A nanobody against the helical face of a Nocardioides LuxR-type domain

The nanobody covered a largely helical surface on an HTH luxR-type domain-containing protein from Nocardioides, a face where arginine and glutamine side chains lay beside exposed leucines. The structures and outcomes described here all came from computation, and no assay stood behind any verdict. Residues were numbered sequentially along each chain, without an antibody numbering scheme.

Target sequence: MLELTYAAACRLGALGRRERQVLRLIALGQSESSVAAHLGLSAETASSLCAEVFRALGLTPTAYLDRRLLAVLTLRQADQLVQSAKDLGNSSRSRPVGGRCDASG

Starting nanobody: EVQLQESGGGLVQAGGSLRLSCAASGRTPSIVTIGWFRQAPGKEREFVAEIFERIPYTYYADSVKGRFTISRDNAKNTVYLQMNSLKPEDTAVYYCAADLRGDSDDDYWGQGTQVTVSS

In silico complex, binder last:
């Protein structure tokens, strides 16, 4: 179970639109230089922005979980959290185990 | 500057289809992406799909993958969102938005088009 990507998904709301675009491009397999080219940024700015996005989400790549995989899993977790919240608002009174985010400002 | 006009919204039965259009006009300098967002009553605006201007890269929210397709007609400077297998939870105002190159905080938004999916 990837509790790390779950925590990152909870933090996704704190990212701006450009930062979320960076995360989506990484999830599509783009390198930092490709990110720079697509967004019209300098290589330095793109590299710094990529690093800041992953730092802000608390994601550190490993030999088995590279940035692309972490981005994909984080984005999928975020969509699942949104769907679970909608189900809770409309469903019976049962409480789910895990699947909510605590926001601390 | 950049002006975006959405169209194609309406009322449709669950399981049905709609195609939304986003026509871009005015000065369209360095658009990077055109994307679709939606907002249901009382909810925050959420990302749906986006397409890159210079390459045929697309990205979708997981909740719409396999049902929605974003595409572009360069001759008409128009982006489309083909929505198939519609569900009541797809009911929302759909907005298109353009993102520009560089570090600028310039977001350009259309006025929105209502999509209502009845059960």
């Amino acid at each position: 179970m990837l509790e790390l990507t779950y925590a990152a998904a909870c933090r996704l709301g704190a990212l701006g639109r450009r930062e979320r675009q960076v995360l989506r491009l990484i999830a599509l397999g783009q390198s930092e230089s490709s990110v720079a080219a697509h967004l019209g940024l300098s290589a330095e700015t793109a590299s710094s922005l990529c690093a800041e996005v992953f730092r802000a989400l608390g994601l550190t790549p490993t030999a088995y979980l590279d940035r692309r995989l972490l981005a994909v899993l984080t984005l999928r977790q975020a969509d699942q959290l949104v769907q679970s919240a909608k189900d809770l608002g409309n469903s019976s009174r049962s409480r789910p185990v895990g699947g909510r985010c605590d926001a601390s400002g | 500057e950049v002006q975006l006009q959405e169209s194609g919204g309406g009322l449709v039965q669950a399981g049905g289809s709609l195609r939304l259009s986003c026509a871009a006009s005015g000065r369209t300098p360095s658009i990077v992406t055109i994307g679709w967002f939606r907002q249901a009553p009382g909810k925050e605006r959420e990302f749906v799909a986006e397409i890159f201007e210079r390459i045929p890269y697309t990205y979708y929210a997981d909740s719409v993958k396999g049902r929605f397709t974003i595409s572009r007609d360069n001759a008409k400077n128009t982006v489309y969102l083909q929505m198939n297998s519609l569900k009541p939870e797809d009911t929302a105002v759909y907005y298109c938005a353009a993102d520009l190159r560089g570090d600028s905080d310039d977001d350009y938004w259309g006025q929105g088009t209502q999509v209502t999916v009845s059960s």

At the outset, the binder's CDR3 met target Arg17 and Arg18, its CDR2 lay across target Arg24, Leu25, Leu28, Gln30 and His38, and its framework reached target Arg76, Asp79 and Lys86. Each trial edited the incumbent, the best design so far, and was compared with it.

The first trial combined T33L, Y59Q, L100D and R101S, and this form was predicted to perform worse than the incumbent. Binder Thr33 had hydrogen-bonded to target Gln21, and Tyr59 had rested on target Arg24, Leu28 and Leu75. The binder's Leu100 backbone had bonded to target Arg18, and its Arg101 to the backbone of target Ala37. The variant had no reliable pose, and no single edit could be blamed.

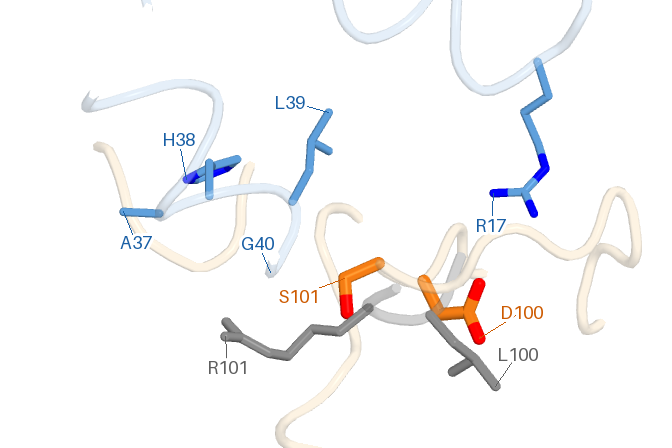
R101S and L100D near target Arg17, Ala37, His38, Leu39 and Gly40, with old side chains gray, new ones orange and target residues blue. Only one of the repeated predictions is pictured each time, with dashes for its possible hydrogen bonds; the text goes by what most predictions agree on, which may be fewer bonds.

With F52P, the binder's modelled hold on the target loosened. Phe52 in CDR2 had lain against target Leu25, and the variant could not be placed with confidence. Proline probably both removed a hydrophobic cover and constrained the backbone.

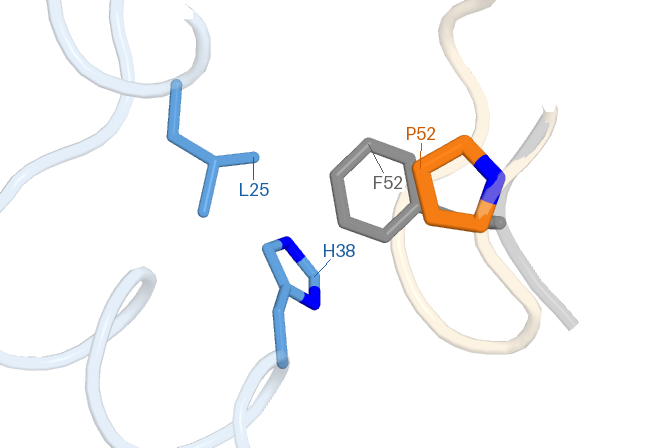
F52P, laid onto the earlier pose, near target Leu25 and His38.

Y59W with D99I was flagged as probably looser than the incumbent. Binder Asp99 had formed a salt bridge with target Arg18 and a hydrogen bond with Gln21, neither open to an isoleucine side chain, while tryptophan added bulk beside target Arg24 and Leu28. Either edit might have explained the lack of a dependable pose.

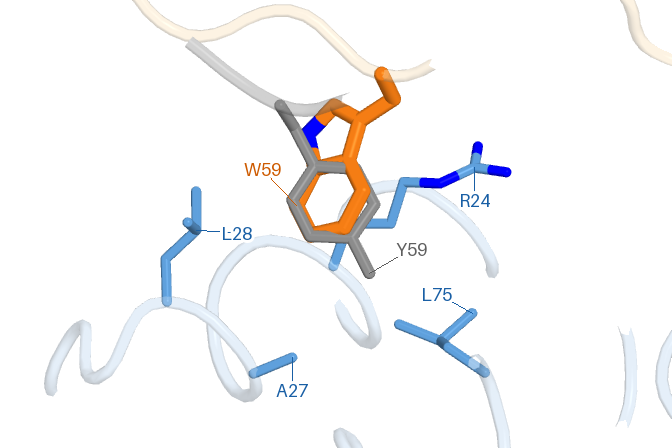
Y59W near target Arg24, Ala27, Leu28 and Leu75.

T33L alone was expected to weaken binding. It replaced the CDR1 hydroxyl that bonded to target Gln21 with a larger, nonpolar group, and no convincing pose emerged. The site apparently had little room for bulk against a polar partner.

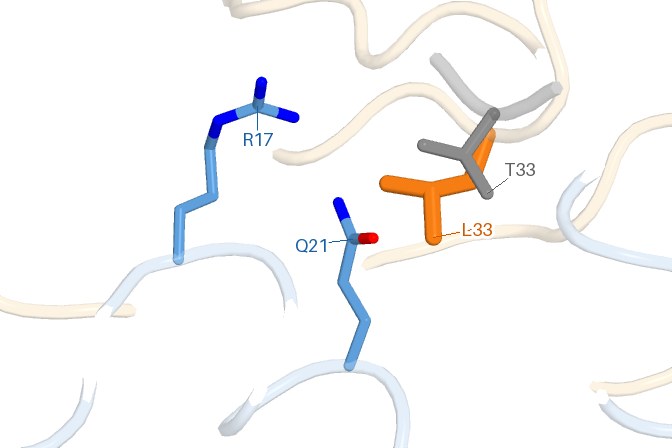
T33L near target Arg17 and Gln21.

The variant carrying T33V, E50N, A97G and D99N was predicted to bind more weakly. Binder Thr33, Glu50 and Asp99 had all hydrogen-bonded to target Gln21, and the two acids had paired with target Arg24 and Arg18 respectively, whereas Ala97 only grazed target Arg17. Much of this polar network changed at once, and the pose became uncertain.

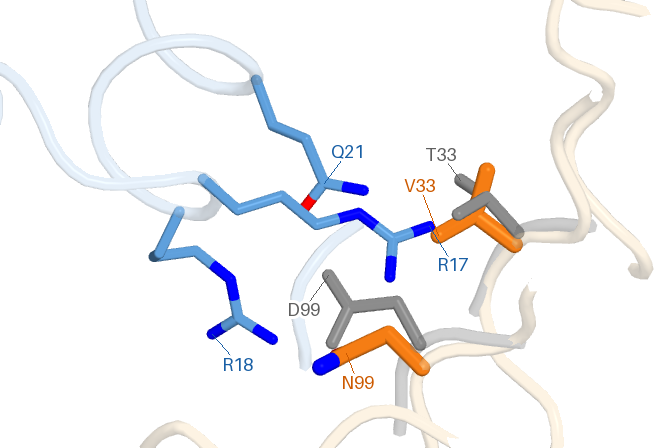
D99N and T33V, laid onto the earlier pose, near target Arg17, Arg18 and Gln21.

The I55N and A98F form performed worse in the prediction. Binder Ile55 had leaned on target His38, and Ala98 had scarcely reached target Arg17. With no trustworthy pose, a lost nonpolar contact could not be distinguished from crowding by the new ring.

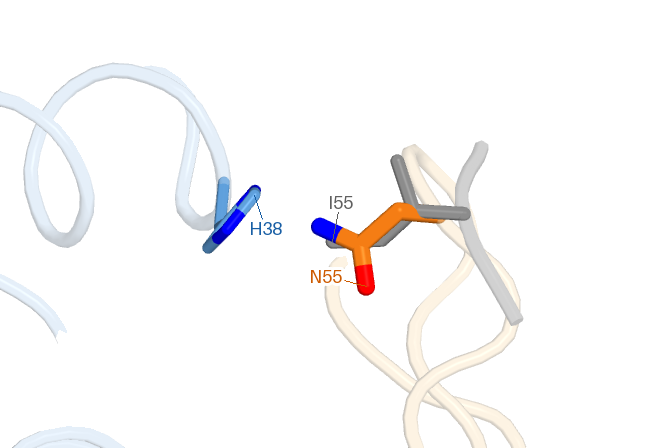
I55N, laid onto the earlier pose, near target His38.

With I55F, the computed grip held steady. Phenylalanine sat against target His38 as isoleucine had, suggesting room for a larger nonpolar group. Elsewhere, binder Trp109 gained contact with target Arg17, and Tyr59 lost target Leu75. The edit was not kept.

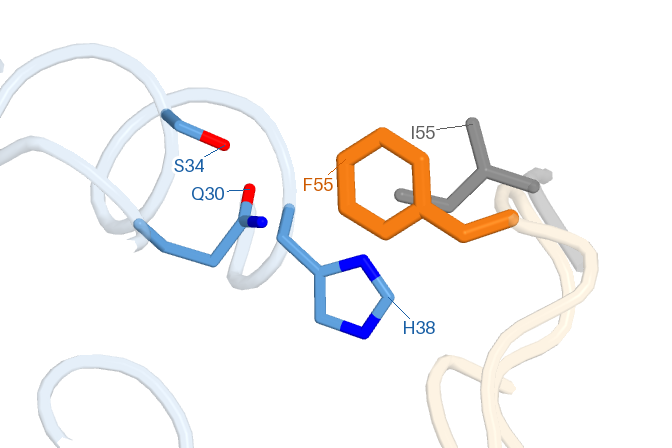
I55F near target Gln30, Ser34 and His38.

P56G registered as probably tighter and became the incumbent. Neither residue made steady contact with the target, so the contacts did not explain the gain. Glycine may have let CDR2 settle more comfortably.

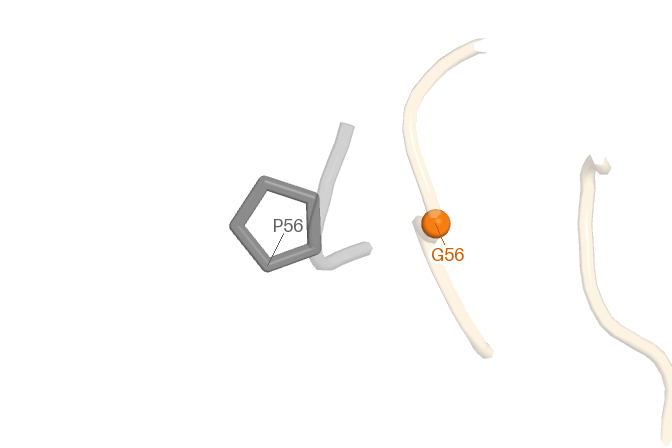
P56G, with no target residue close enough to be drawn.

Y57N was expected to weaken binding greatly. The ring of binder Tyr57 had covered target Leu28 and Gln30, and the variant had no well-defined pose. A short amide presumably could not replace that packing in this setting.

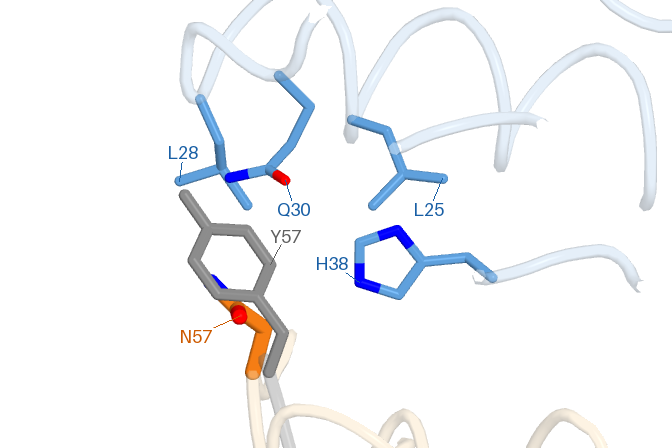
Y57N near target Leu25, Leu28, Gln30 and His38.

The V32Q variant was predicted to bind about as tightly as the incumbent and was set aside. Glutamine kept this CDR1 position's contact with target Leu39. The bond from binder Thr33 to target Gln21 disappeared without evident cost, hinting that T33L had suffered from more than its missing hydroxyl.

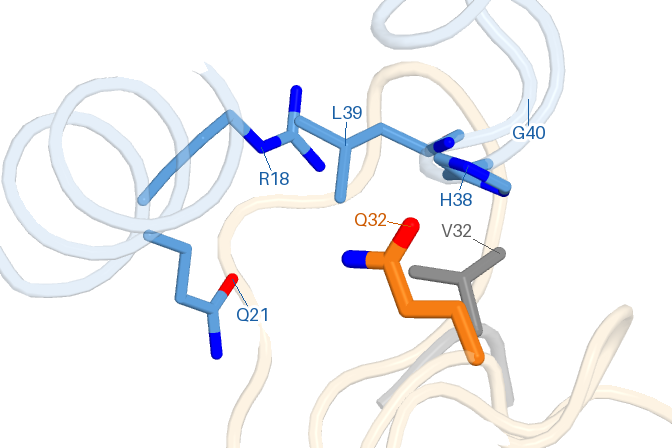
V32Q near target Arg18, Gln21, His38, Leu39 and Gly40.

The I34Q form performed on a par with the incumbent in the model. This CDR1 position had no lasting target contact before or after, and isoleucine was retained.

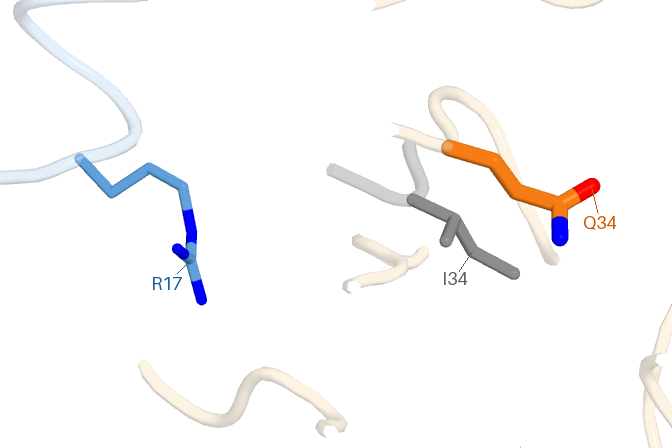
I34Q near target Arg17.

With F52M, E53M, R54K and D99S together, the predicted hold loosened. Binder Phe52 had covered target Leu25, Arg54 had bonded to the backbone of target Ala37, and Glu53 had no steady partner. Binder Asp99 had, in this incumbent, engaged target Arg17 and Gln21. No reliable pose remained to separate the effects.

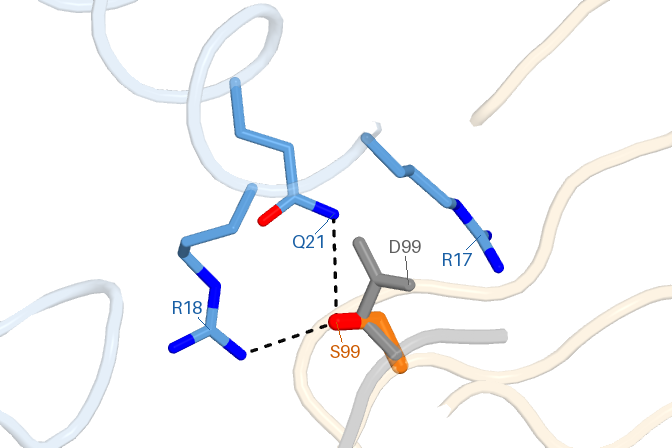
D99S near target Arg17, Arg18 and Gln21.

D99E was flagged as probably indistinguishable from the incumbent and was not adopted. The longer acid moved its salt bridge from target Arg17 to Arg18 and still bonded to Gln21, while the binder's Ala98 backbone picked up Arg17. One ion pair seemed to have replaced another.

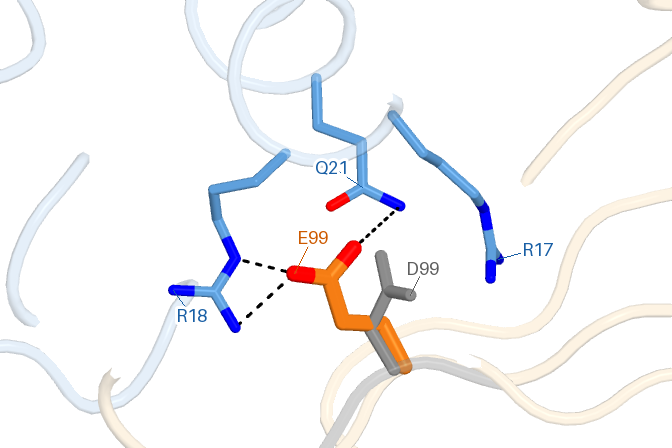
D99E near target Arg17, Arg18 and Gln21.

D99S alone was expected to improve binding greatly and was carried forward. Serine gave up the salt bridge but hydrogen-bonded to target Arg18 and Gln21. The pose shifted, bringing binder Thr33 and Glu50 to target Arg17, while the framework lost its contacts with target Lys86 and Phe47 left target Arg24. A small hydroxyl probably fitted this polar cluster better than either acid. The earlier setback involving D99S thus seemed to have depended on its companion edits.

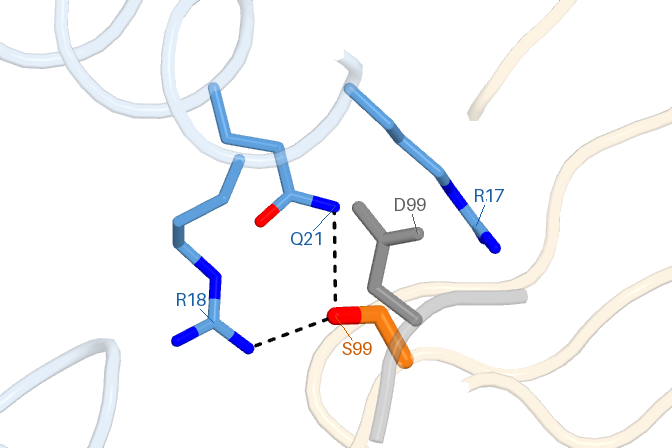
D99S near target Arg17, Arg18 and Gln21.

The I55L variant was predicted to bind more weakly. Leucine still touched target His38, and binder Arg101 gained contact with target Leu39, so the contacts offered no explanation.

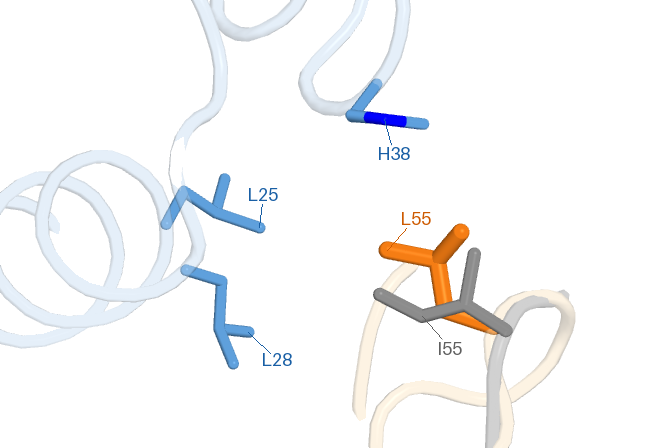
I55L near target Leu25, Leu28 and His38.

The form combining P29D, E53M, I55L and R101W performed better in the prediction, and all four edits entered the incumbent. Binder positions 29 and 53 had no steady target contact, and Leu55 stayed on target His38. Binder Arg101 had touched target Ala37 and Gly40, whereas tryptophan nestled among target Arg18, Val22, Leu39, Leu41 and Leu49 and hydrogen-bonded to Gln21. The pose shifted again, restoring the framework contacts with target Lys86 and Arg24 and releasing Thr33 and Glu50 from Arg17. An indole suited such a hydrophobic patch with a polar rim, although no variant isolated its contribution.

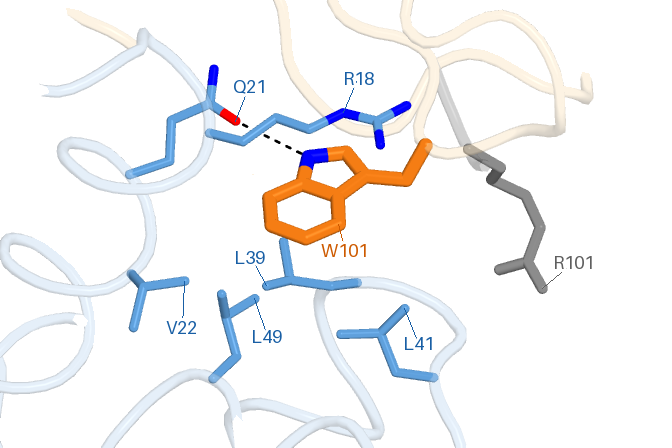
R101W, with the old binder laid onto the new pose, near target Arg18, Gln21, Val22, Leu39, Leu41 and Leu49.

With L55Q, the modelled hold loosened sharply. Glutamine kept the contact with target His38 and added a hydrogen bond to it, and binder Asp62 gained a salt bridge with target Arg76, but Trp101 lost target Val22. The new polar bonds apparently did not repay the loss of nonpolar packing.

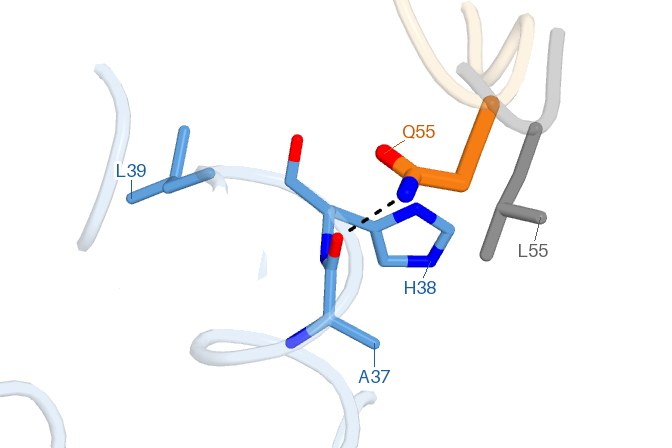
L55Q near target Ala37, His38 and Leu39.

Y57S with Y59A registered as probably tighter and was adopted. Binder Tyr57 had covered target Leu28, Gln30 and His38, whereas serine kept only His38 and hydrogen-bonded to it. Ala59 retained target Arg24 but gave up Leu28 and Leu75. Binder Glu50 now packed against target Arg24, and Glu46 bonded to target Gln83 while nearing the like-charged Asp79. Given the result for Y57N, shrinking both rings together may have allowed a closer seating, but neither edit was tested alone.

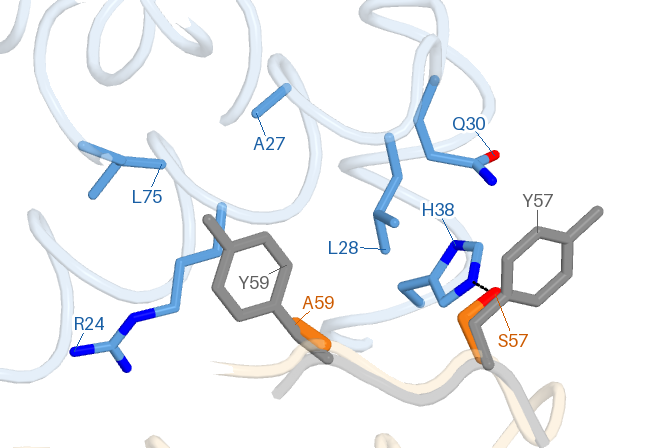
Y57S and Y59A near target Arg24, Ala27, Leu28, Gln30, His38 and Leu75.

This design was the best overall, with a confidently modelled interface and far better predicted binding than the start. It carried P29D, E53M, I55L, P56G, Y57S, Y59A, D99S and R101W.

Final nanobody: EVQLQESGGGLVQAGGSLRLSCAASGRTDSIVTIGWFRQAPGKEREFVAEIFMRLGSTAYADSVKGRFTISRDNAKNTVYLQMNSLKPEDTAVYYCAASLWGDSDDDYWGQGTQVTVSS

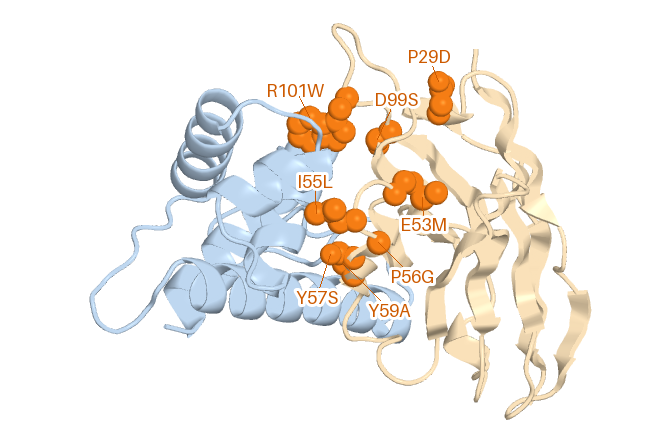
The final complex, with the target pale blue, the binder pale orange and side chains differing from the start as orange spheres.

The predictions favored small hydroxyl residues at binder positions 33 and 99, facing target Gln21 and the neighboring arginines, where serine at 99 outdid both acids. The preferred design placed tryptophan at 101 in the patch formed by target Val22, Leu39, Leu41 and Leu49, and kept Phe52 over target Leu25. Near target His38, the predictions favored a nonpolar residue at 55, glycine at 56, and small residues at 57 and 59 as a pair. Binder Glu46, Glu50, Asp62 and Asp107 complemented target Lys86, Arg24, Arg76 and Arg17 respectively, though none was tested alone. The edits to avoid, on these predictions, were leucine at 33, proline at 52, glutamine at 55, and asparagine at 57 while Tyr59 remained.